The surface covered by this nanobody lay on a DnaA N-terminal domain-containing protein from Bacteroidota. It combined a helical stretch, rich in aromatic and charged side chains, with a neighbouring β-strand. The structures and binding effects described here were presumably sensible estimates, but all came from computation and none from measurement.

Target sequence: MTALTVWNNCLSFVKDNIQLQAYKTWFEPIIPIKLQDNILSVQVPSKFFYEWLEEHYVKLLKVALTKELGKDAKLVYIIKMENNYGK

Starting nanobody: QVQLVESGGGLVQAGDSLRLACAASGIVSSILAMGWFRQAPGKEREYIARIGTGRGSTYYADSVKGRYTISRDNAKNTAYLQMNSLKPEDTANYYCAAKAPGTSRFDPEDFAYWGQGTQVTVSS

Predicted complex (target, then binder):
């Protein structure tokens, strides 16, 4: 399984469990980066974005990723703190 | 690497207030959130409060909600826990903790860095 495949499966679950506007605002900007040893790394746009996800969606994401990778699944955030244009 | 040092603990009477401080040093720009835990003798550690370093969003456990306030001074890289209307059941060792990139997000209590603790004792 790849990071993209796992993340897309998680998004399918998330999309069914929240309002469409919330999904577009908070989940569409997330970029899957890496999957290693049941640890999925995703990039989020900012610390503000991370804070909102942790405040409102950590439990939902736990359920979604556990379904895909099992009880040992881990999610790690990478913050886009610098300009990475054209990459 | 981040180091956390708590201060402000002590002995107070029920109904009193205390303010705990947690000073962060090292690579502080990596910190995503600062939080407070407490542990009474013979009990499991309790996650009681958190503040984010971006927009400053907060979390409080039900056991302290309305009585405790977490805040942060960005210039000093210091988080504060204002504890009002203290009760004997609040007696515990209080620990500061910090979240960083690479911390698992599936456990809201999973913090990367920890302080040594500061004792708070509330007598009746």
């Amino acid at each position: 399984m790849t990071a993209l495949t796992v993340w897309n499966n998680c998004l399918s679950f998330v999309k069914d469990n929240i309002q469409l506007q919330a999904y577009k605002t908070w989940f569409e900007p997330i970029i899957p980066i890496k999957l290693q040893d049941n640890i999925l790394s995703v990039q989020v746009p900012s610390k503000f974005f991370y804070e909102w996800l942790e405040e409102h969606y950590v439990k939902l994401l736990k359920v979604a990723l556990t379904k895909e990778l099992g009880k040992d699944a881990k999610l790690v955030y990478i913050i886009k703190m610098e300009n990475n244009y054209g990459k | 690497q981040v180091q956390l040092v708590e201060s402000g603990g002590g002995l107070v009477q029920a109904g009193d207030s205390l303010r705990l401080a947690c000073a962060a040093s090292g690579i502080v720009s990596s910190i995503l959130a600062m939080g407070w835990f407490r542990q009474a003798p013979g009990k499991e550690r309790e996650y009681i409060a958190r503040i984010g370093t971006g927009r400053g969003s907060t979390y409080y456990a039900d056991s302290v909600k309305g009585r405790y306030t977490i805040s942060r001074d960005n210039a000093k890289n210091t988080a504060y826990l204002q504890m009002n209307s203290l009760k004997p059941e609040d007696t515990a060792n209080y620990y500061c903790a910090a979240k960083a990139p690479g911390t698992s997000r599936f456990d809201p209590e999973d913090f990367a860095y920890w302080g040594q603790g500061t004792q708070v004792t509330v007598s009746s």

Residues are numbered sequentially along each chain, without an antibody numbering scheme. Every replacement was made in the binder, on the best design so far, and the residues it is said to touch are the target's.

The first mutant changed Thr103 to Val and Arg105 to Val in CDR3. Neither old residue had assignable contacts, because the starting design could not be placed reliably on the target. The pair was predicted to make a far better binder and was carried forward. Val105 formed a backbone-to-backbone hydrogen bond with the target's Leu75 and rested against Leu75 and Tyr77, while Val103 only grazed the strand. Valine favors extended backbones and may have suited this strand pairing, though neither replacement was tested alone.

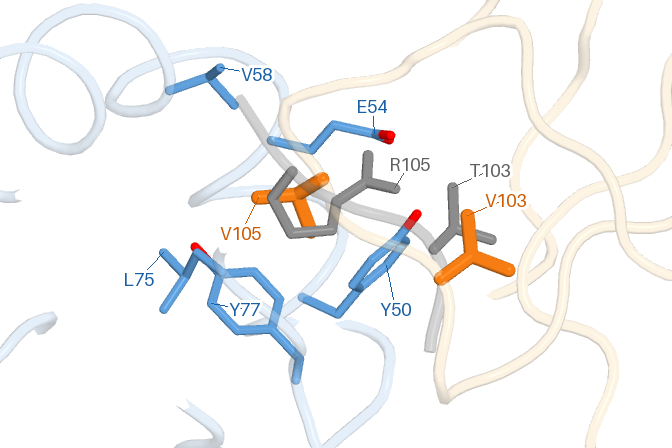
Arg105 to Val and Thr103 to Val near the target's Leu75 and Tyr77, with old side chains gray, new ones orange and target residues blue. Dashes in these pictures mark polar contacts in a single prediction; the description keeps to bonds found in a majority of the models.

Next came Val28 to Thr, Ser57 to Gly and Phe106 to Trp. Val28 had no lasting contact, Ser57 hydrogen-bonded to the target's Glu51 and Glu55, and Phe106 lay among Val58, Leu61, Lys62, Leu65 and Ala73 to Leu75. These replacements produced much weaker predicted binding. Thr28 brushed Lys47, Gly57 kept only a backbone bond to Glu51, and Trp106 bonded to the Ala73 backbone but left Val58. The binder's Ser104 and Asp107 also lost polar links to the strand. Both the missing hydroxyl and the larger ring may have cost something.

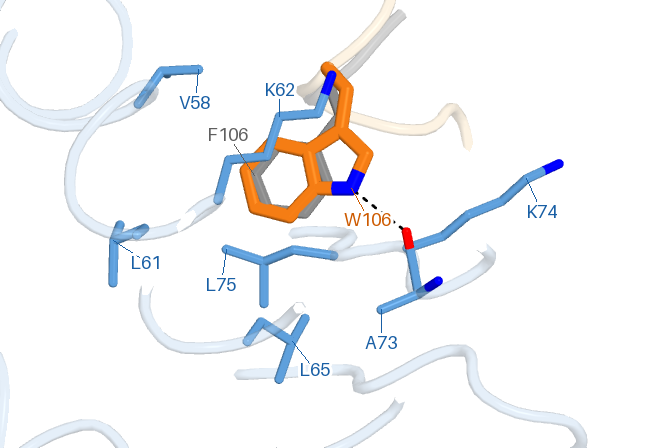
Phe106 to Trp among the target's Leu61, Lys62, Leu65 and Leu75.

Another mutant combined Leu32 to Ile in CDR1, Gly54 to Val in CDR2 and Lys99 to Arg in CDR3. Leu32 touched the target's Lys47, Tyr50 and Ile79, the Gly54 backbone bonded to Glu51, and Lys99 hardly reached Tyr50 and Glu54. The set strengthened the modelled interaction and was kept. Ile32 gave up Ile79, which the binder's Pro101 picked up. Val54 added packing against Lys47 and Phe48, and Arg99 formed a salt bridge with Glu54. The added nonpolar surface and arginine's longer reach were both plausible contributors.

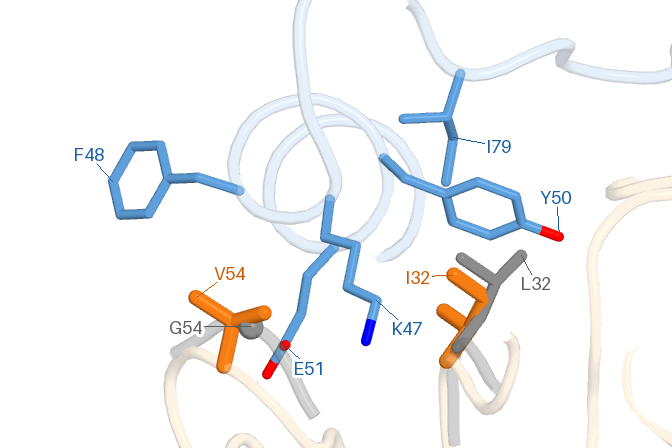
Leu32 to Ile and Gly54 to Val beside the target's Lys47, Phe48, Tyr50 and Glu51.

Phe106 to Tyr was then paired with Asp107 to Tyr. Phe106 occupied the patch around the target's Leu61, Leu65 and Leu75, and Asp107 formed a salt bridge with Lys74. Compared with the best design so far, this binder showed a large loss of predicted affinity. It had no dependable pose, so no new contacts could be read. A hydroxyl pushed among leucines, or the lost charge, might have been responsible.

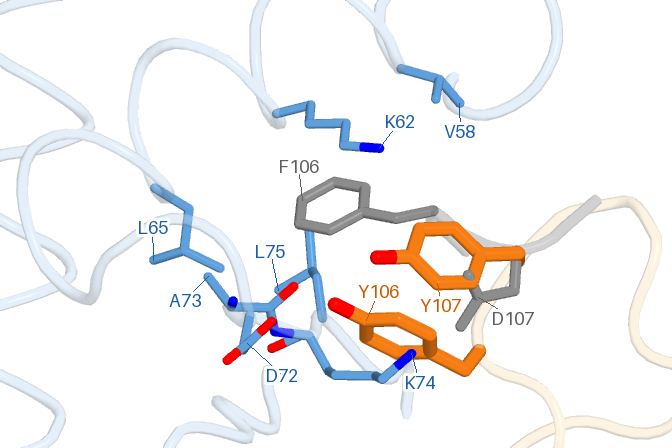
Phe106 to Tyr and Asp107 to Tyr, overlaid on the earlier design, near the target's Leu65, Lys74 and Leu75.

Ile32 to Phe, Gly52 to Arg and Ser104 to Thr were tried together. Ile32 lay against the target's Lys47 and Tyr50, Gly52 skimmed Glu51, and Ser104 touched Lys74 and bonded to the Leu75 backbone. In this mutant the computed association was weaker. Phe32 reached Ile79 and Arg52 made salt bridges with Glu54 and Glu55, but Thr104 made only faint contact. The binder's Arg50 lost its bridge to Glu54, and Gly56 and Ser57 lost backbone bonds to Glu51, so the new arginine may have displaced existing interactions.

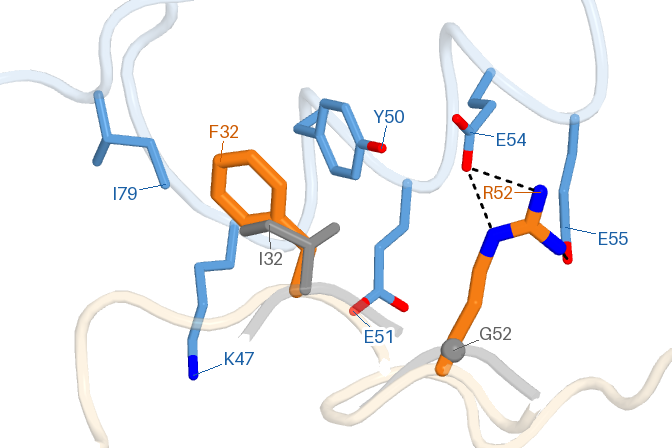
Ile32 to Phe and Gly52 to Arg near the target's Tyr50, Glu51, Glu54 and Glu55.

Ser104 to Asn was made alone, again at the residue touching the target's Lys74 and the Leu75 backbone. It was predicted to give a better binder and was carried forward. Asn104 stayed against Lys74 without the hydrogen bond, the binder's Val105 exchanged Tyr50 for Val76, and Asp107 lost its salt bridge. These contacts did not explain the gain.

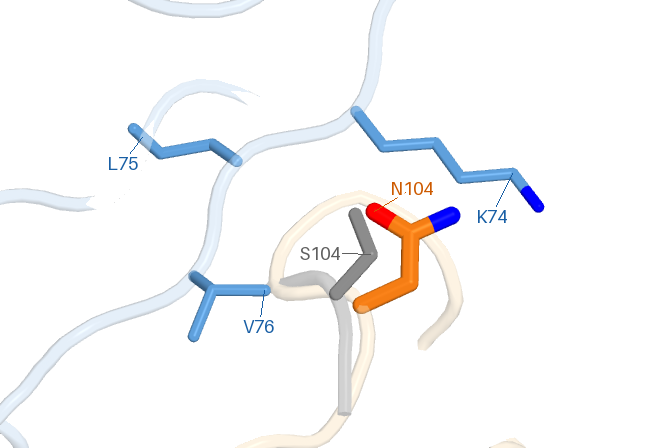
Ser104 to Asn beside the target's Lys74, Leu75 and Val76.

Val105 to Lys altered the residue that paired with the target's Leu75 backbone and lay along Leu75, Val76 and Tyr77. The result was much weaker predicted binding. Yet Lys105 kept those contacts and added a hydrogen bond to Tyr50 and a salt bridge with Glu54, while the binder's Pro101 lost Tyr50. Partly burying a charge in nonpolar surroundings probably cost more than the new bonds repaid.

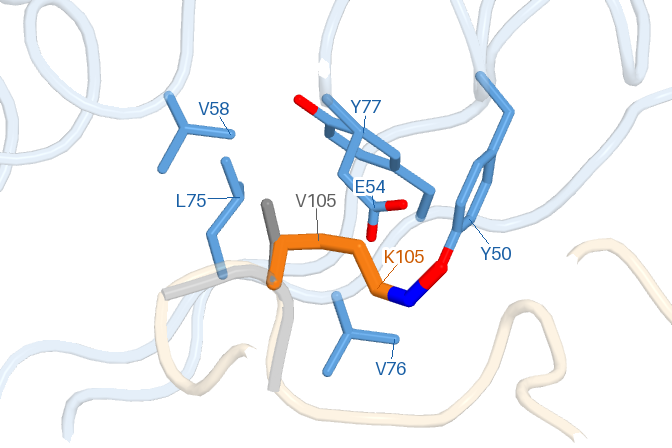
Val105 to Lys among the target's Tyr50, Glu54, Leu75 and Tyr77.

The following mutant changed Ile32 to Thr and Asn104 to Ser. Ile32 touched the target's Lys47 and Tyr50, and Asn104 touched Lys74. The pair weakened the modelled interaction. Thr32 held only Tyr50, while Ser104 restored its bond to Leu75 and the binder's Asp107 regained its bridge. Undoing the favorable asparagine could have been enough, so the effect of threonine remained uncertain.

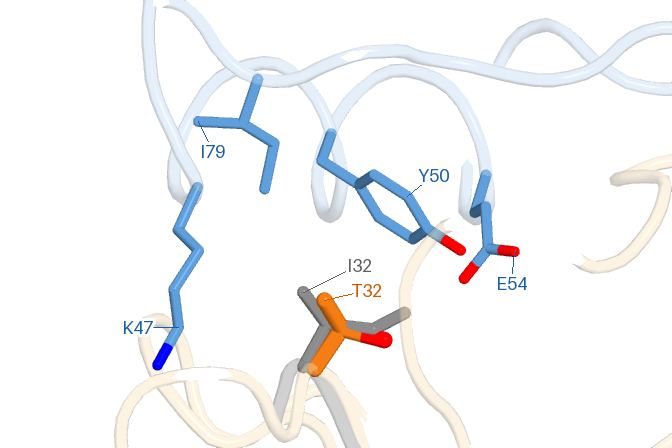
Ile32 to Thr near the target's Lys47 and Tyr50.

Arg55 to Lys accompanied Phe106 to Ile. Arg55 lay across the target's Phe48, Glu51 and Trp52, with a backbone bond to Glu51 and a salt bridge to Glu55, and Phe106 sat in the leucine patch. Predicted affinity showed little change, and the pair was not kept. Lys55 reproduced the arginine's contacts, while Ile106 retained Leu61, Lys62 and Leu75. A long cation and a sizeable hydrophobe apparently sufficed.

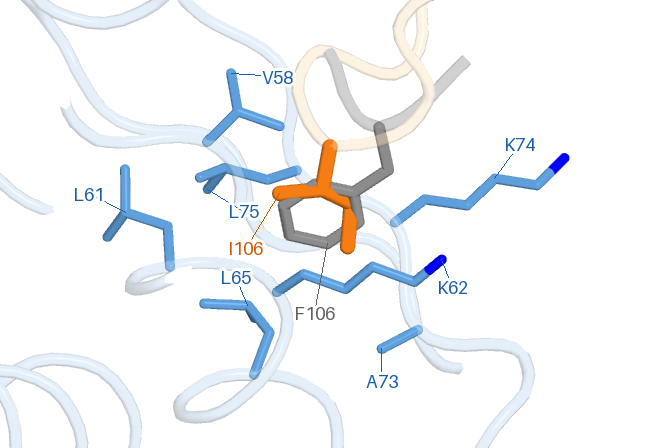
Phe106 to Ile among the target's Leu61, Lys62, Leu65 and Leu75.

Thr53 to Val replaced a CDR2 residue that only brushed the target's Lys47 and Glu51. Binding was computed to be about as strong as in the best design so far, which stayed in place. Val53 was equally peripheral, suggesting that the threonine hydroxyl mattered little, although the binder's Ser57 lost its bond to Glu51.

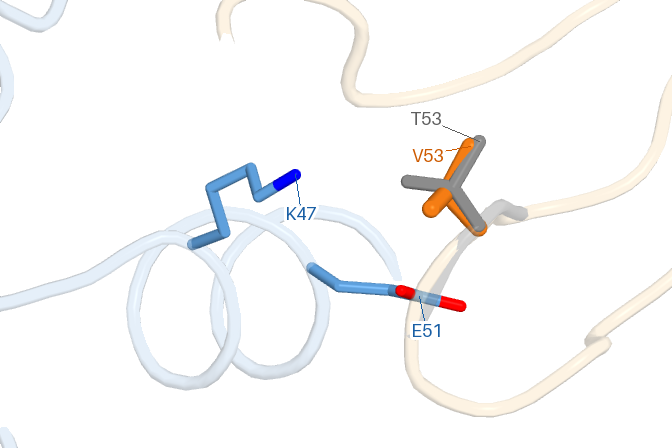
Thr53 to Val near the target's Lys47 and Glu51.

Ser29 to Gly changed a CDR1 residue whose backbone bonded to the target's Lys47. It was predicted to leave the binder essentially unchanged and was not adopted. Gly29 made the same bond, which evidently needed no side chain.

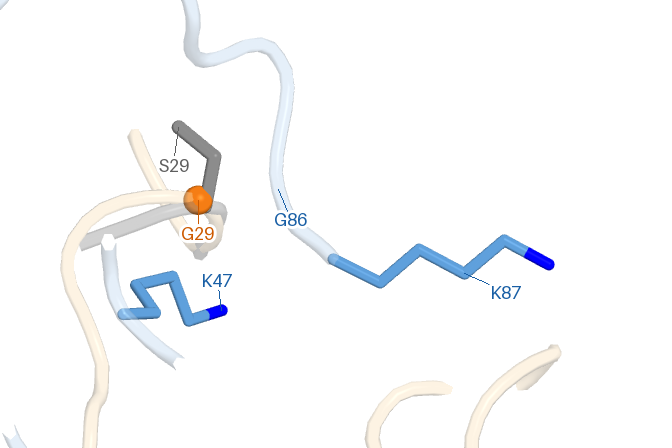
Ser29 to Gly beside the target's Lys47.

Gly52 to Ser was combined with Arg99 to Phe. Gly52 scarcely met the target's Glu51, while Arg99 formed the salt bridge with Glu54. Together they produced far weaker predicted binding. Ser52 bonded to Glu51, but the binder's Gly56 and Ser57 lost their bonds to it. Phe99 lay against Tyr50 and Glu54 with no charge to offer. Removing the glutamate's partner and crowding CDR2 were both possible causes.

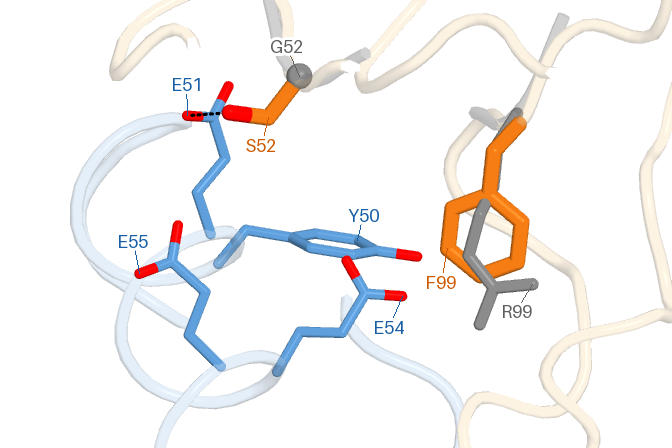
Arg99 to Phe and Gly52 to Ser near the target's Tyr50, Glu51 and Glu54.

Within CDR3, Pro101 to Gly, Val103 to Gly and Asn104 to Phe came together. Pro101 rested on the target's Tyr50 and Ile79, Val103 grazed Tyr50 and the strand, and Asn104 touched Lys74. The set greatly weakened the modelled interaction, and no reliable placement remained. The glycines may have made the loop too flexible to present its strand-pairing backbone, though the bulky phenylalanine could also have interfered.

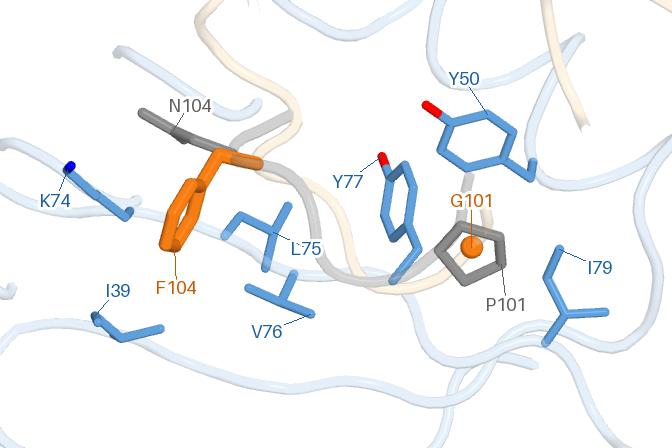
Asn104 to Phe and Pro101 to Gly near the target's Tyr50, Lys74 and Ile79.

Ser29 to Asp, Ile32 to Leu and Val105 to Leu formed the next mutant. Ser29 bonded to the target's Lys47, Ile32 touched Lys47 and Tyr50, and Val105 lay along the strand. This binder showed a loss of predicted affinity. Asp29 and Leu32 kept the old contacts, whereas Leu105 left Val76 and reached Tyr50, Glu54 and Val58. The binder's Pro101 lost Tyr50, and Gly56 and Ser57 lost Glu51, so the longer side chain may have nudged the loops aside.

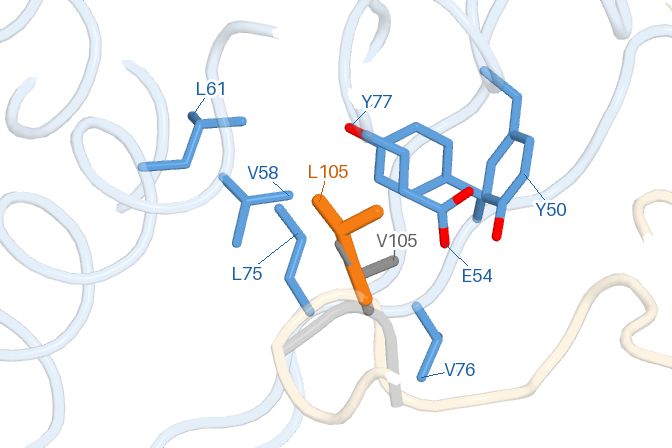
Val105 to Leu among the target's Tyr50, Glu54, Val58 and Leu75.

Arg55 to Leu was tried with Ala100 to Val and Phe106 to Ala. Arg55 covered the target's Phe48 and Trp52 and bridged to Glu55, Ala100 just reached Tyr50, and Phe106 filled the leucine patch. Here the computed association was weaker. Leu55 kept the packing without the salt bridge, Val100 remained marginal, and Ala106 touched only Lys62. The lost charge and the vacated patch were both likely costs.

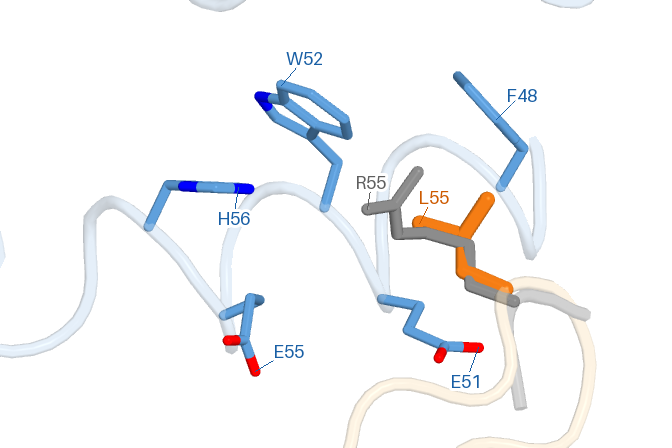
Arg55 to Leu beside the target's Phe48, Trp52 and Glu55.

Arg55 to Lys returned alongside Gly56 to Lys. Both old residues bonded to the target's Glu51 through their backbones, and Arg55 also bridged to Glu55. The pair was predicted to leave binding about the same and was not kept. Lys55 again preserved the contacts, while Lys56 and the binder's Ser57 lost their bonds to Glu51. Those particular bonds therefore seemed dispensable, at least with an extra positive charge nearby.

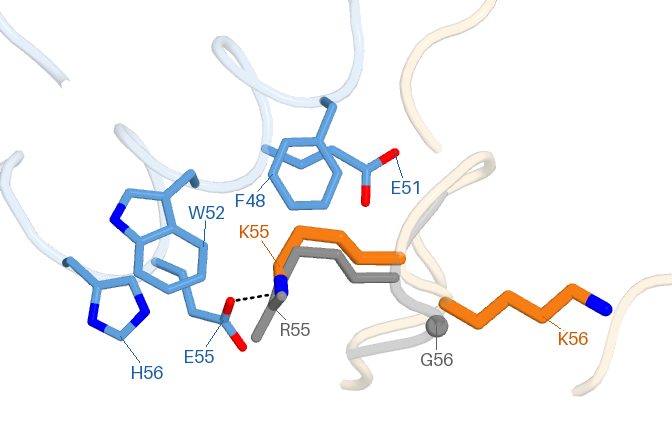
Arg55 to Lys and Gly56 to Lys near the target's Glu51, Trp52 and Glu55.

Gly52 to Arg, Val105 to Ile and Phe106 to Trp enlarged residues that respectively skimmed the target's Glu51, followed the strand and filled the leucine patch. They produced weaker predicted binding. Arg52 bridged to Glu54 and Glu55, Ile105 reached Tyr50 and Val58, and Trp106 added Val58 and a bond to the Ala73 backbone. However, the binder's Pro101 lost Tyr50, and Gly56 and Ser57 lost Glu51. The added bulk may have spoiled the overall fit.

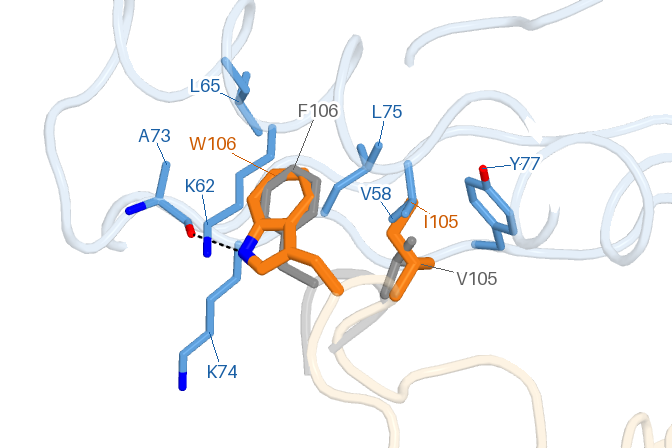
Phe106 to Trp and Val105 to Ile among the target's Val58, Leu65, Leu75 and Tyr77.

Arg55 to Ile and Phe106 to Gly replaced a partner of the target's Glu55 and the ring in its leucine patch. The pair weakened the modelled interaction. Ile55 still covered Phe48 and Trp52, and the binder's Arg50 took up a salt bridge with Glu55, but Gly106 hardly met Val58 and Lys62. Emptying the patch was a likely cost, although it was not tested alone.

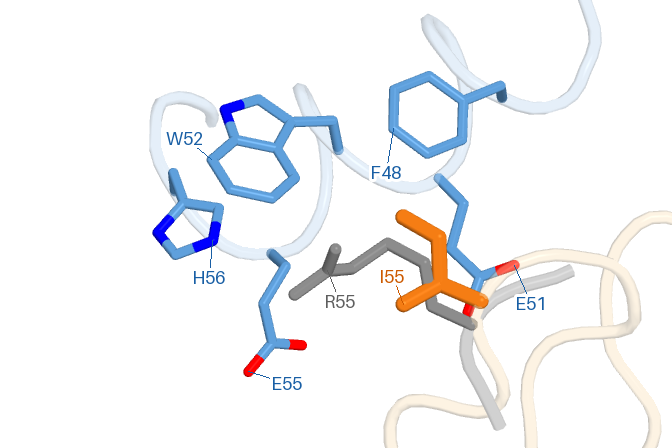
Arg55 to Ile beside the target's Phe48, Trp52 and Glu55.

The best design overall carried Leu32 to Ile, Gly54 to Val, Lys99 to Arg, Thr103 to Val, Ser104 to Asn and Arg105 to Val. It had a confidently modelled interface and was predicted to bind far better than the start.

Final sequence: QVQLVESGGGLVQAGDSLRLACAASGIVSSIIAMGWFRQAPGKEREYIARIGTVRGSTYYADSVKGRYTISRDNAKNTAYLQMNSLKPEDTANYYCAARAPGVNVFDPEDFAYWGQGTQVTVSS

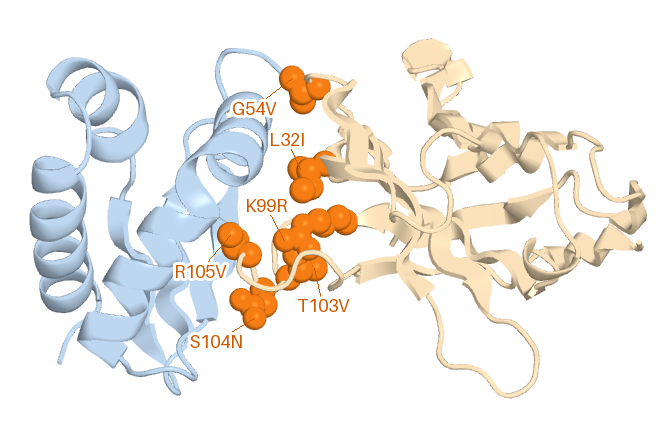
The whole final complex, with the target pale blue, the binder pale orange and side chains that differ from the start as orange spheres.

Along the target's strand, the predictions favored a compact valine at binder position 105, pairing with the Leu75 backbone, and asparagine over serine at 104. They favored a substantial hydrophobe at 106, Phe or perhaps Ile, against the target's leucine patch, and retention of Pro101 against Tyr50 and Ile79. On the helical side, they favored Ile32 and Val54 around the target's Lys47, Phe48 and Tyr50, with Arg99 facing Glu54 and Arg or Lys at 55 facing Glu55. Binder positions 29, 53 and 56 tolerated the changes tried in the neutral mutants.

The predictions argued against lysine at 105 and, less directly because replacements came in groups, against larger hydrophobes there, side chains at Gly52, Trp, Tyr or very small residues at 106, uncharged residues at 55 and 99, and added glycines in CDR3. Extra hydrogen bonds and salt bridges did not reliably improve predicted binding, and side chains that fitted without displacing their neighbours generally fared better.